Designing an antibody Fv against a bacterial 1,4-alpha-glucan branching enzyme

Target enzyme: MTASHTRTAEGKAHTTTDHEVIRDWAEERGGHPATVKATEEDGHAGILRIDFAPKDEGLDEISWDEFFRKFDESELAFLYQDETSDGKPSRFHKFVRRSSAG

Starting Fv: VH: EVQLVQSGAEVKKPGASVKVSCKASGYTFTSYAIHWVRQAPGQGLEWIGGIEIAYRETKYRRKFQGRVTMTADTSTSTVYMELSSLRSEDTAVYYCTREQVRYYDNFFAYWGQGTLVTVSS VL: DVQVTQSPSSLSASVGDRVTITCRSSQSTSDSDVRNYVSWYLHKPGKAPQLLIYGNSNRASGVPDRFSGSGSGTDFTLTISSLQPEDFATYYCLQDYKFTWTFGQGTKVEIK

Backbone model:
Amino acid sequence: MTASHTRTAEGKAHTTTDHEVIRDWAEERGGHPATVKATEEDGHAGILRIDFAPKDEGLDEISWDEFFRKFDESELAFLYQDETSDGKPSRFHKFVRRSSAG
Amino acid sequence: EVQLVQSGAEVKKPGASVKVSCKASGYTFTSYAIHWVRQAPGQGLEWIGGIEIAYRETKYRRKFQGRVTMTADTSTSTVYMELSSLRSEDTAVYYCTREQVRYYDNFFAYWGQGTLVTVSS
Amino acid sequence: DVQVTQSPSSLSASVGDRVTITCRSSQSTSDSDVRNYVSWYLHKPGKAPQLLIYGNSNRASGVPDRFSGSGSGTDFTLTISSLQPEDFATYYCLQDYKFTWTFGQGTKVEIK
């Protein structure tokens, strides 16, 4: 471990559709799969979230199975960053559309 | 009703710093990122950076890295942008804006009224 | 790193004209596992920018139907089907790429 290492402007961003990579990344950071309540339909997840602070009344925690079902159905990919510019664990993520999607 | 209300105009000398505030209301403050955008006279809109409020993580445009700091105070639902080592070309109207998150297409739907920062010798 | 170029930089048109503004991203093709999306904004002096279009083609709430967006990949278009006097403004496209945001340089639309 280098005590003086600092990255000053640039985090490395990655994209994946691999469920295990996404779950591991989220759980290592205390994240839980969730959906926005207002966007649920017929008991199915709507807009997906990773909830790192589970006190938002607008979110419902869901299972990873339901999360990944919606993720695949919506043809999403997961854009994420492992470290901040300071080299600390990052929680930056967002959902993006797969390039193969129509 | 979502509102973003910014602090008043500032006049600064080169080399000084300025700190602009953006007070949010009408939504859960920690659930959305806040971004800062400026427009210098005769220029277009320019993204400066943003802050994810819940975990205080920031991302800045490369040209501002090292001169800009964004912070948030959840007790007052207020975001701050501090720009240091000011130059005359930093004269601009500075806007805060809230990132709206959708499935995979994000955008800036709500904007503050703007804060004029004038840097003159 | 991503550059976003609008065309034209300015234009003059009459009320009722169809206006088309394009936006081109310089995003590298070497790492394109994901689709690009832009949003479009109207900006008038002394006012905050106003969202018109998001996700390339979705009209924001309250925005008149004369505004439409299209495009994909690296080329995107905003169309005003029948220009109105209140549409004189500068228009911007905006792209989000790897957590950074880049505006086009703007297109000033002047009404004759």

In the starting model, heavy CDR2 meets the target around Ser90, Arg91 and Phe92, while heavy CDR3 reaches target Ile47 and Leu76. Light CDR1 follows target Val96 to Ser99, and light CDR3 covers the strands bearing target Leu79 and Lys94. Binder residues are marked heavy or light, and numbering is sequential along each chain. All structures and binding effects here are computed, not measured. Each round mutates the parent, the best design so far.

1. Should we expect heavy Glu57→Arg/heavy Tyr104→Thr to change binding? Prediction: Yes, much for the worse. The variant has no reliable placement on the target. In the parent, heavy Glu57 hydrogen-bonds to target Ser90 and the Arg91 backbone, while heavy Tyr104 lies against target Leu76, Val96 and Arg97. Either reversing the charge or removing the ring could be responsible.

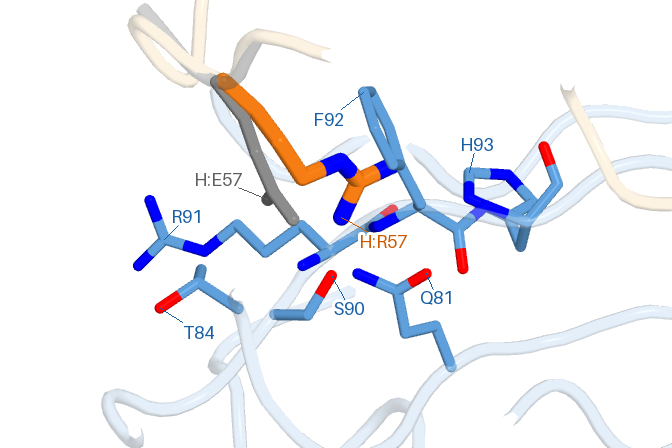
Heavy Glu57→Arg near target Ser90, Arg91 and Phe92, with the old side chain gray, the new one orange and the target blue. In every panel, a dashed line is a polar contact in that particular model; a bond that most other predictions lack is treated as absent in the text.

2. Does heavy Thr28→Ser/heavy Tyr55→Arg keep, gain or lose binding? Prediction: It likely loses a great deal. In the parent, heavy Thr28 in CDR1 only grazes target Asp56, whereas heavy Tyr55 rests on target Phe52 and Arg91. The variant cannot be placed with confidence, so the cause stays open.

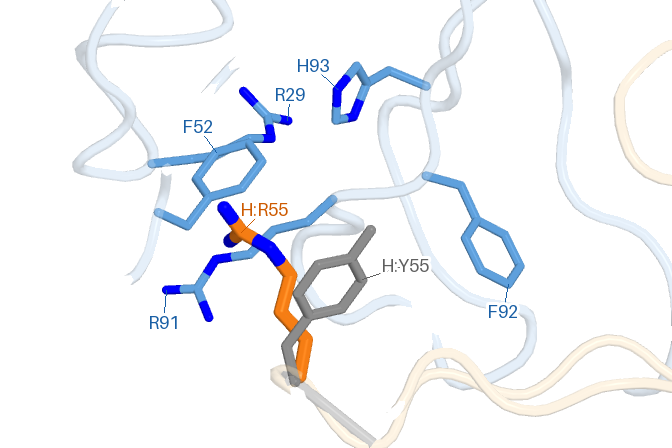
Heavy Tyr55→Arg near target Phe52 and Arg91.

3. What happens to binding with heavy Thr28→Asp/light Val34→Asn? Prediction: It likely drops sharply. No dependable complex emerges. Light Val34 sits against target Val96 in the parent, a nonpolar contact that may suit asparagine poorly. An acid at heavy 28 could also repel target Asp56.

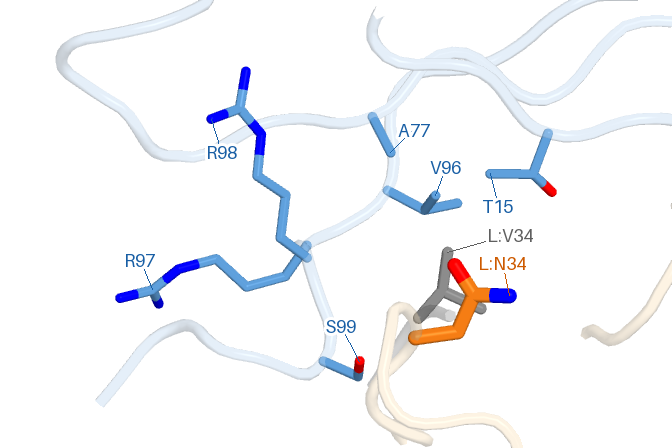
Light Val34→Asn near target Val96, Arg97 and Ser99.

4. How does heavy Gln100→Thr/light Ser30→Asp compare with the parent in affinity? Prediction: It outperforms the parent and replaces it. Neither position holds a lasting target contact before or after, so the effect may be indirect. Nearby, heavy Tyr104 trades its contacts with target Val96 and Arg97 for packing against Ile47 and Phe95 and a hydrogen bond to the Leu48 backbone. Heavy Tyr103 leaves target Gly46.

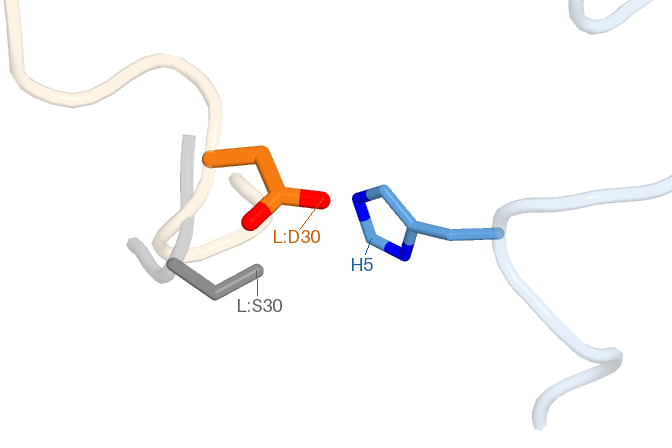
Light Ser30→Asp, shown with target His5.

5. Does binding go down after light Ser28→Gln/light Phe99→Leu? Prediction: Yes, steeply. The variant finds no convincing fit. Light Ser28 has no regular partner in the parent, but light Phe99 nestles among target Ala13, Leu79, Tyr80, Gln81, Phe92 and His93. Leucine may be unable to cover this broad patch as a flat ring does.

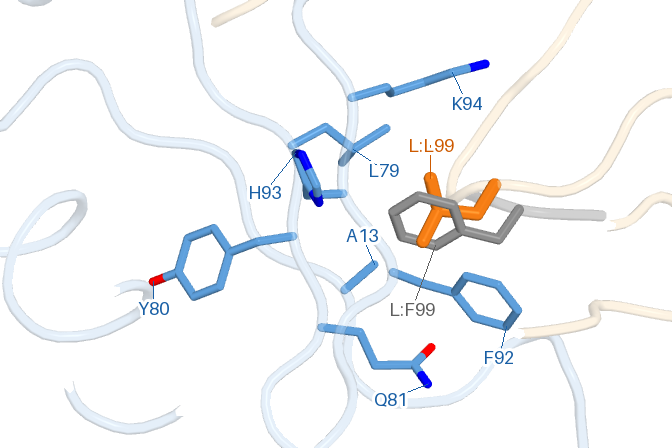
Light Phe99→Leu among target Leu79, Tyr80, Phe92 and His93.

6. How does heavy Asn106→Tyr/light Asp33→Gly affect recognition of the target? Prediction: Recognition improves, and this becomes the parent. Where heavy Asn106 only brushes target Lys94, tyrosine lies against it and hydrogen-bonds to the target Phe95 backbone. Heavy Glu99 also gains a salt bridge to that lysine. Light Gly33 keeps the backbone bonds to target Ser99, although its neighbours lose some hydrogen bonds. The tyrosine's reach is a plausible explanation, but it is not tested alone.

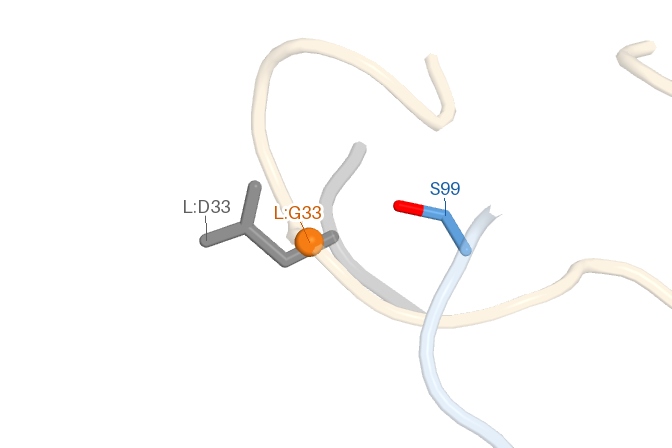
Light Asp33→Gly beside target Ser99.

7. Will heavy Thr58→Ala/heavy Arg102→Leu leave binding intact or change it? Prediction: Binding stays about intact, and the parent is kept. Heavy 58 skims target Phe92 with either side chain, and heavy 102 stays free of the target, which may explain the tolerance. Light Gly33 loses a hydrogen bond to target Ser99 at no evident cost.

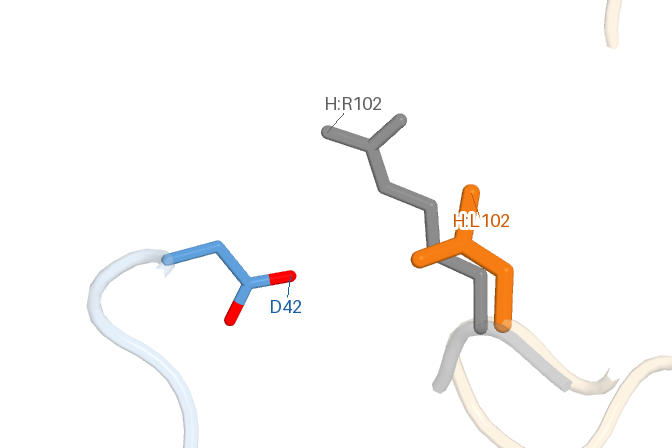
Heavy Arg102→Leu, shown with target Asp42.

8. Is heavy Ser31→Asn/heavy Glu57→Asp expected to keep, gain or lose binding? Prediction: It is likely to lose binding. Heavy Asp57 still touches target Phe92 but gives up Thr84, Ser90 and Arg91. Its charge is unchanged and its side chain is a carbon shorter, suggesting that reach matters. Heavy 31 also loses its backbone hydrogen bond to target Arg49.

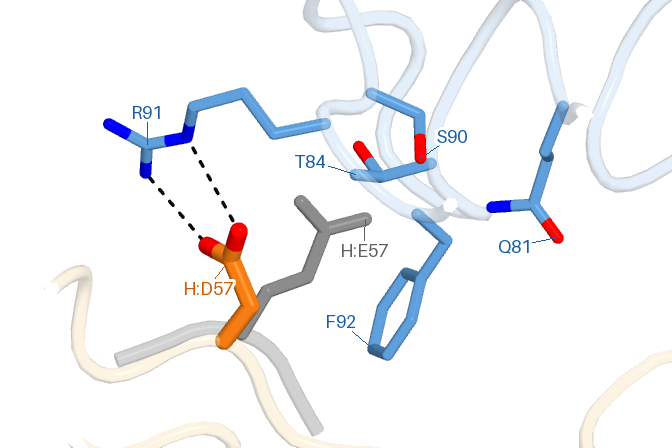
Heavy Glu57→Asp near target Thr84, Ser90 and Phe92.

9. What becomes of binding with heavy Tyr104→Arg/light Phe99→Leu? Prediction: It likely falls a long way. The model yields no trustworthy arrangement. Arginine brings charge to where heavy Tyr104 meets the nonpolar target residues Ile47, Leu76 and Phe95. However, the light-chain mutation also appears in round 5 and might suffice on its own.

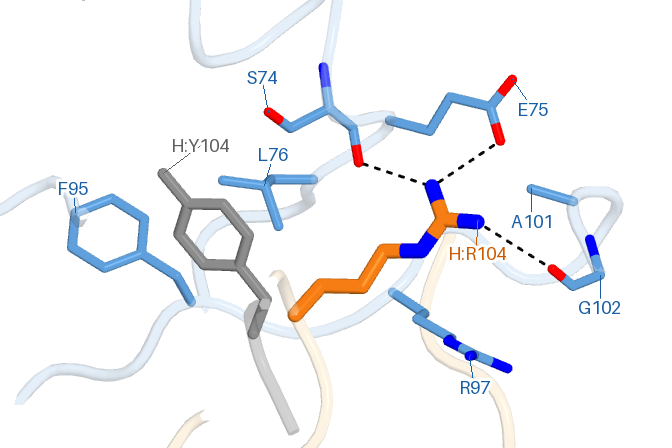
Heavy Tyr104→Arg near target Leu76, Phe95 and Arg97.

10. How does the affinity of heavy Ala54→Arg/heavy Tyr55→Arg compare with the parent's? Prediction: It matches closely, and the parent stays. Heavy Arg55 leaves target Phe52 and sits against the like-charged Arg91, but hydrogen-bonds to the target Pro89 backbone. Heavy Arg54, unlike alanine, reaches target Pro54 and bonds to its backbone. Gains may offset losses, so heavy Tyr55→Arg need not explain round 2 by itself.

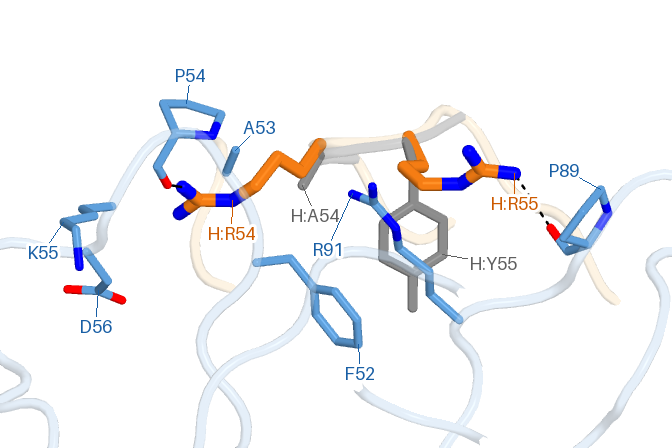
Heavy Ala54→Arg/heavy Tyr55→Arg near target Phe52, Pro54, Pro89 and Arg91.

11. Does heavy Ser31→Tyr/heavy Glu57→Leu lower binding? Prediction: Yes, greatly. Leucine touches target Arg7 and Phe92 but cannot make the glutamate's hydrogen bonds. The binder shifts, and heavy Lys59 loses its bond to target Gln81. Heavy 31 switches from target Arg49 to Asp56, and heavy Arg56 picks up the target's N-terminal segment, apparently without compensating.

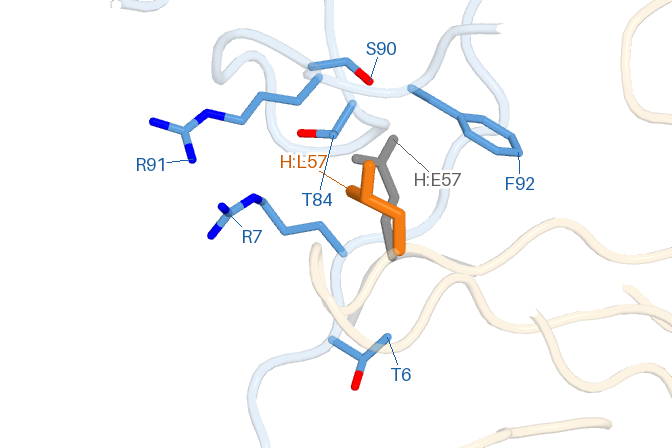
Heavy Glu57→Leu near target Arg7, Ser90 and Phe92.

12. What is the effect of heavy Glu57→Tyr/heavy Tyr103→Glu on recognition? Prediction: Recognition suffers. Heavy Tyr57 leans on target Gln81 and Phe92 without the bonds to Ser90 and Arg91. The binder moves and heavy Lys59 loses its contacts, perhaps crowded out by the ring. Heavy Glu103 touches target Ile47 and replaces a backbone bond to target Arg97 with a salt bridge, which does not rescue the variant.

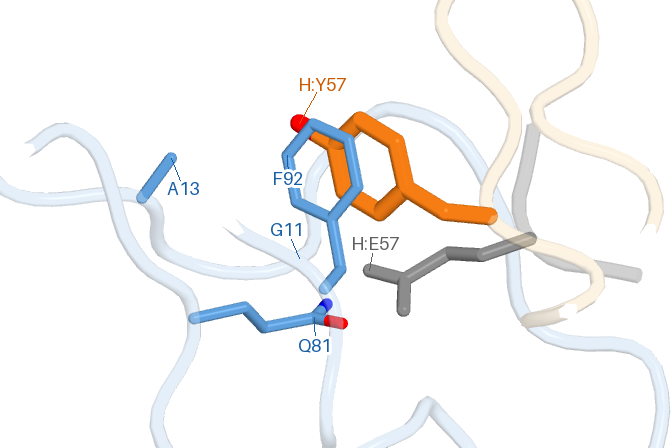
Heavy Glu57→Tyr near target Gln81 and Phe92.

13. Should heavy Tyr104→Trp/heavy Tyr106→Val preserve binding or alter it? Prediction: Alter it, severely for the worse. The bound position becomes uncertain. Tryptophan may be too bulky between target Ile47, Leu76 and Phe95, and valine too short to cover target Lys94. Both also lack tyrosine's hydroxyl for bonding to the target backbone.

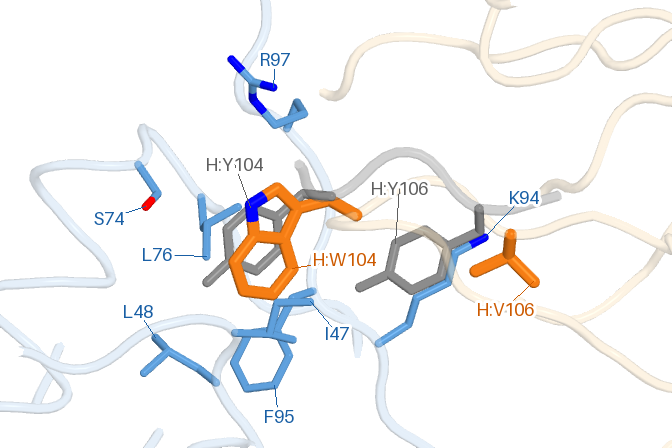
Heavy Tyr104→Trp/heavy Tyr106→Val near target Ile47, Leu76, Lys94 and Phe95.

14. Is binding kept, gained or lost with heavy Tyr106→Ile/light Asp96→Gly? Prediction: Some is likely lost. Both mutations withdraw from target Lys94: isoleucine scarcely reaches it, and glycine removes a salt bridge. The bond to the target Phe95 backbone goes too. Heavy Glu52 forms a new salt bridge with the lysine, seemingly too little to compensate.

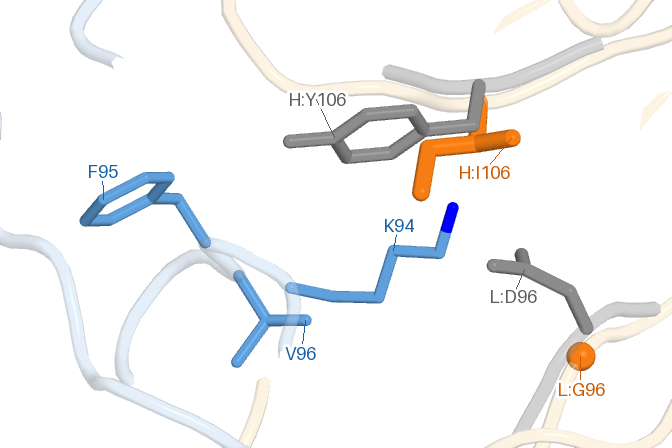
Heavy Tyr106→Ile/light Asp96→Gly near target Lys94 and Phe95.

15. What happens to binding in the heavy Glu57→Tyr/light Val34→Asp variant? Prediction: It likely goes far down. As in round 12, heavy 57 loses its hydrogen bonds, the binder shifts and heavy Lys59 disengages. Light 34 leaves target Val96 and bonds through its backbone to target Ser99, while light Gly33 loses its backbone pairing there. With round 3, this hints that light 34 should stay nonpolar.

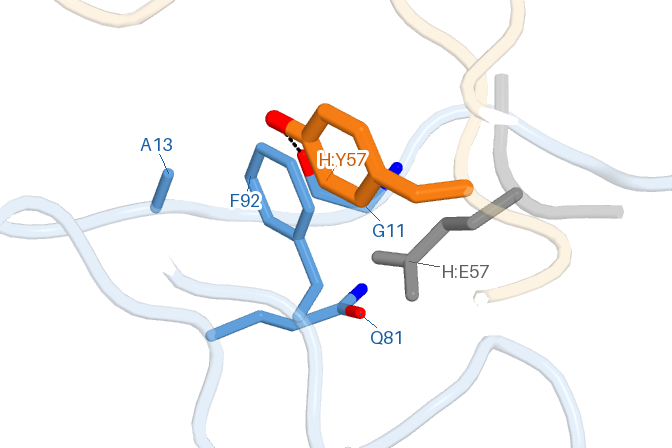
Heavy Glu57→Tyr near target Gly11, Gln81 and Phe92.

16. How does heavy Tyr104→Met/heavy Tyr106→Ala stand against the parent in affinity? Prediction: It falls far short. Methionine touches target Leu76 and Arg97 but not Ile47 or Phe95, and alanine hardly meets target Lys94. The tyrosines' hydrogen bonds to the target backbone vanish and the binder shifts, suggesting that nonpolar character alone is insufficient here.

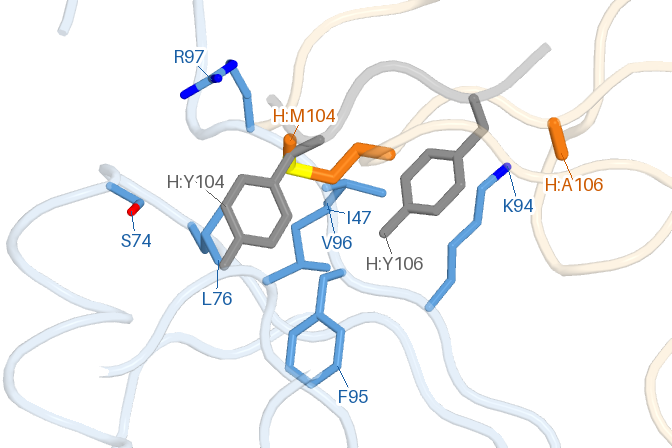
Heavy Tyr104→Met/heavy Tyr106→Ala near target Leu76, Lys94 and Arg97.

17. After heavy Ala109→Lys/light Arg35→Asp, does binding go down? Prediction: No, it stays about level, and the parent is retained. Light Arg35 runs along target Arg97 to Ser99 and pairs with the Arg97 backbone, whereas aspartate touches and hydrogen-bonds to Ser99 alone. Heavy 109 has no stable target contact either way, and heavy Glu99 loses its salt bridge. The contacts do not explain why these losses cost so little.

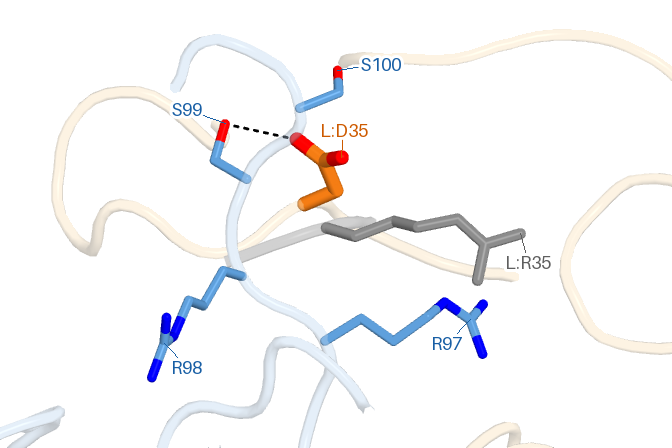
Light Arg35→Asp beside target Arg97, Arg98 and Ser99.

The best design overall comes from round 6 and carries heavy Gln100→Thr/heavy Asn106→Tyr/light Ser30→Asp/light Asp33→Gly. It is predicted to bind far better than the starting Fv, and its interface is modelled with confidence.

Final Fv: VH: EVQLVQSGAEVKKPGASVKVSCKASGYTFTSYAIHWVRQAPGQGLEWIGGIEIAYRETKYRRKFQGRVTMTADTSTSTVYMELSSLRSEDTAVYYCTRETVRYYDYFFAYWGQGTLVTVSS VL: DVQVTQSPSSLSASVGDRVTITCRSSQSTDDSGVRNYVSWYLHKPGKAPQLLIYGNSNRASGVPDRFSGSGSGTDFTLTISSLQPEDFATYYCLQDYKFTWTFGQGTKVEIK

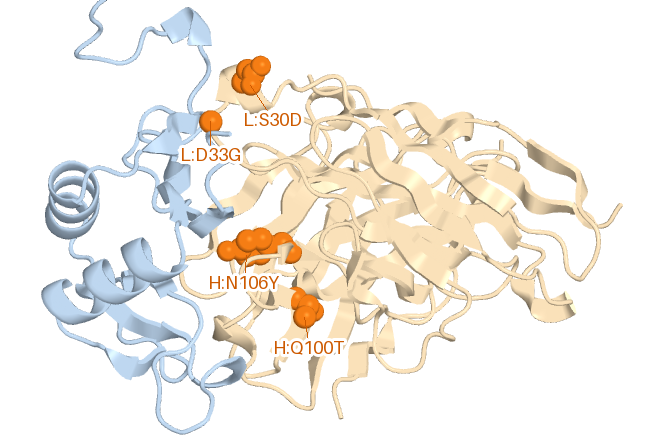
The final complex, with the target pale blue, the binder pale orange and the side chains that differ from the start as orange spheres.

What does this target want from a binder? Every round pairs its mutations, so preferences at single positions are inferences. The predictions favor aromatic side chains against the target's strands: tyrosine at heavy 104 for target Ile47, Leu76, Phe95 and the Leu48 backbone, tyrosine at heavy 106 for target Lys94 and the Phe95 backbone, and phenylalanine at light 99 for the patch around target Leu79 and Phe92.

Around these rings, they favor glutamate at heavy 57, long enough to bond to target Ser90 and Arg91, with heavy Lys59 holding target Gln81. They also favor an acid such as light Asp96 beside target Lys94, and valine at light 34 against target Val96. Heavy Thr100 and light Asp30 are worth keeping together despite their lack of direct contacts.

Heavy 54, 55, 58, 102 and 109 and light 35 tolerate change in at least one pairing, and light 33 appears to need only its backbone. The predictions disfavor replacing the central rings, shortening or otherwise exchanging heavy Glu57, making light 34 polar, or stripping target Lys94 of its partners.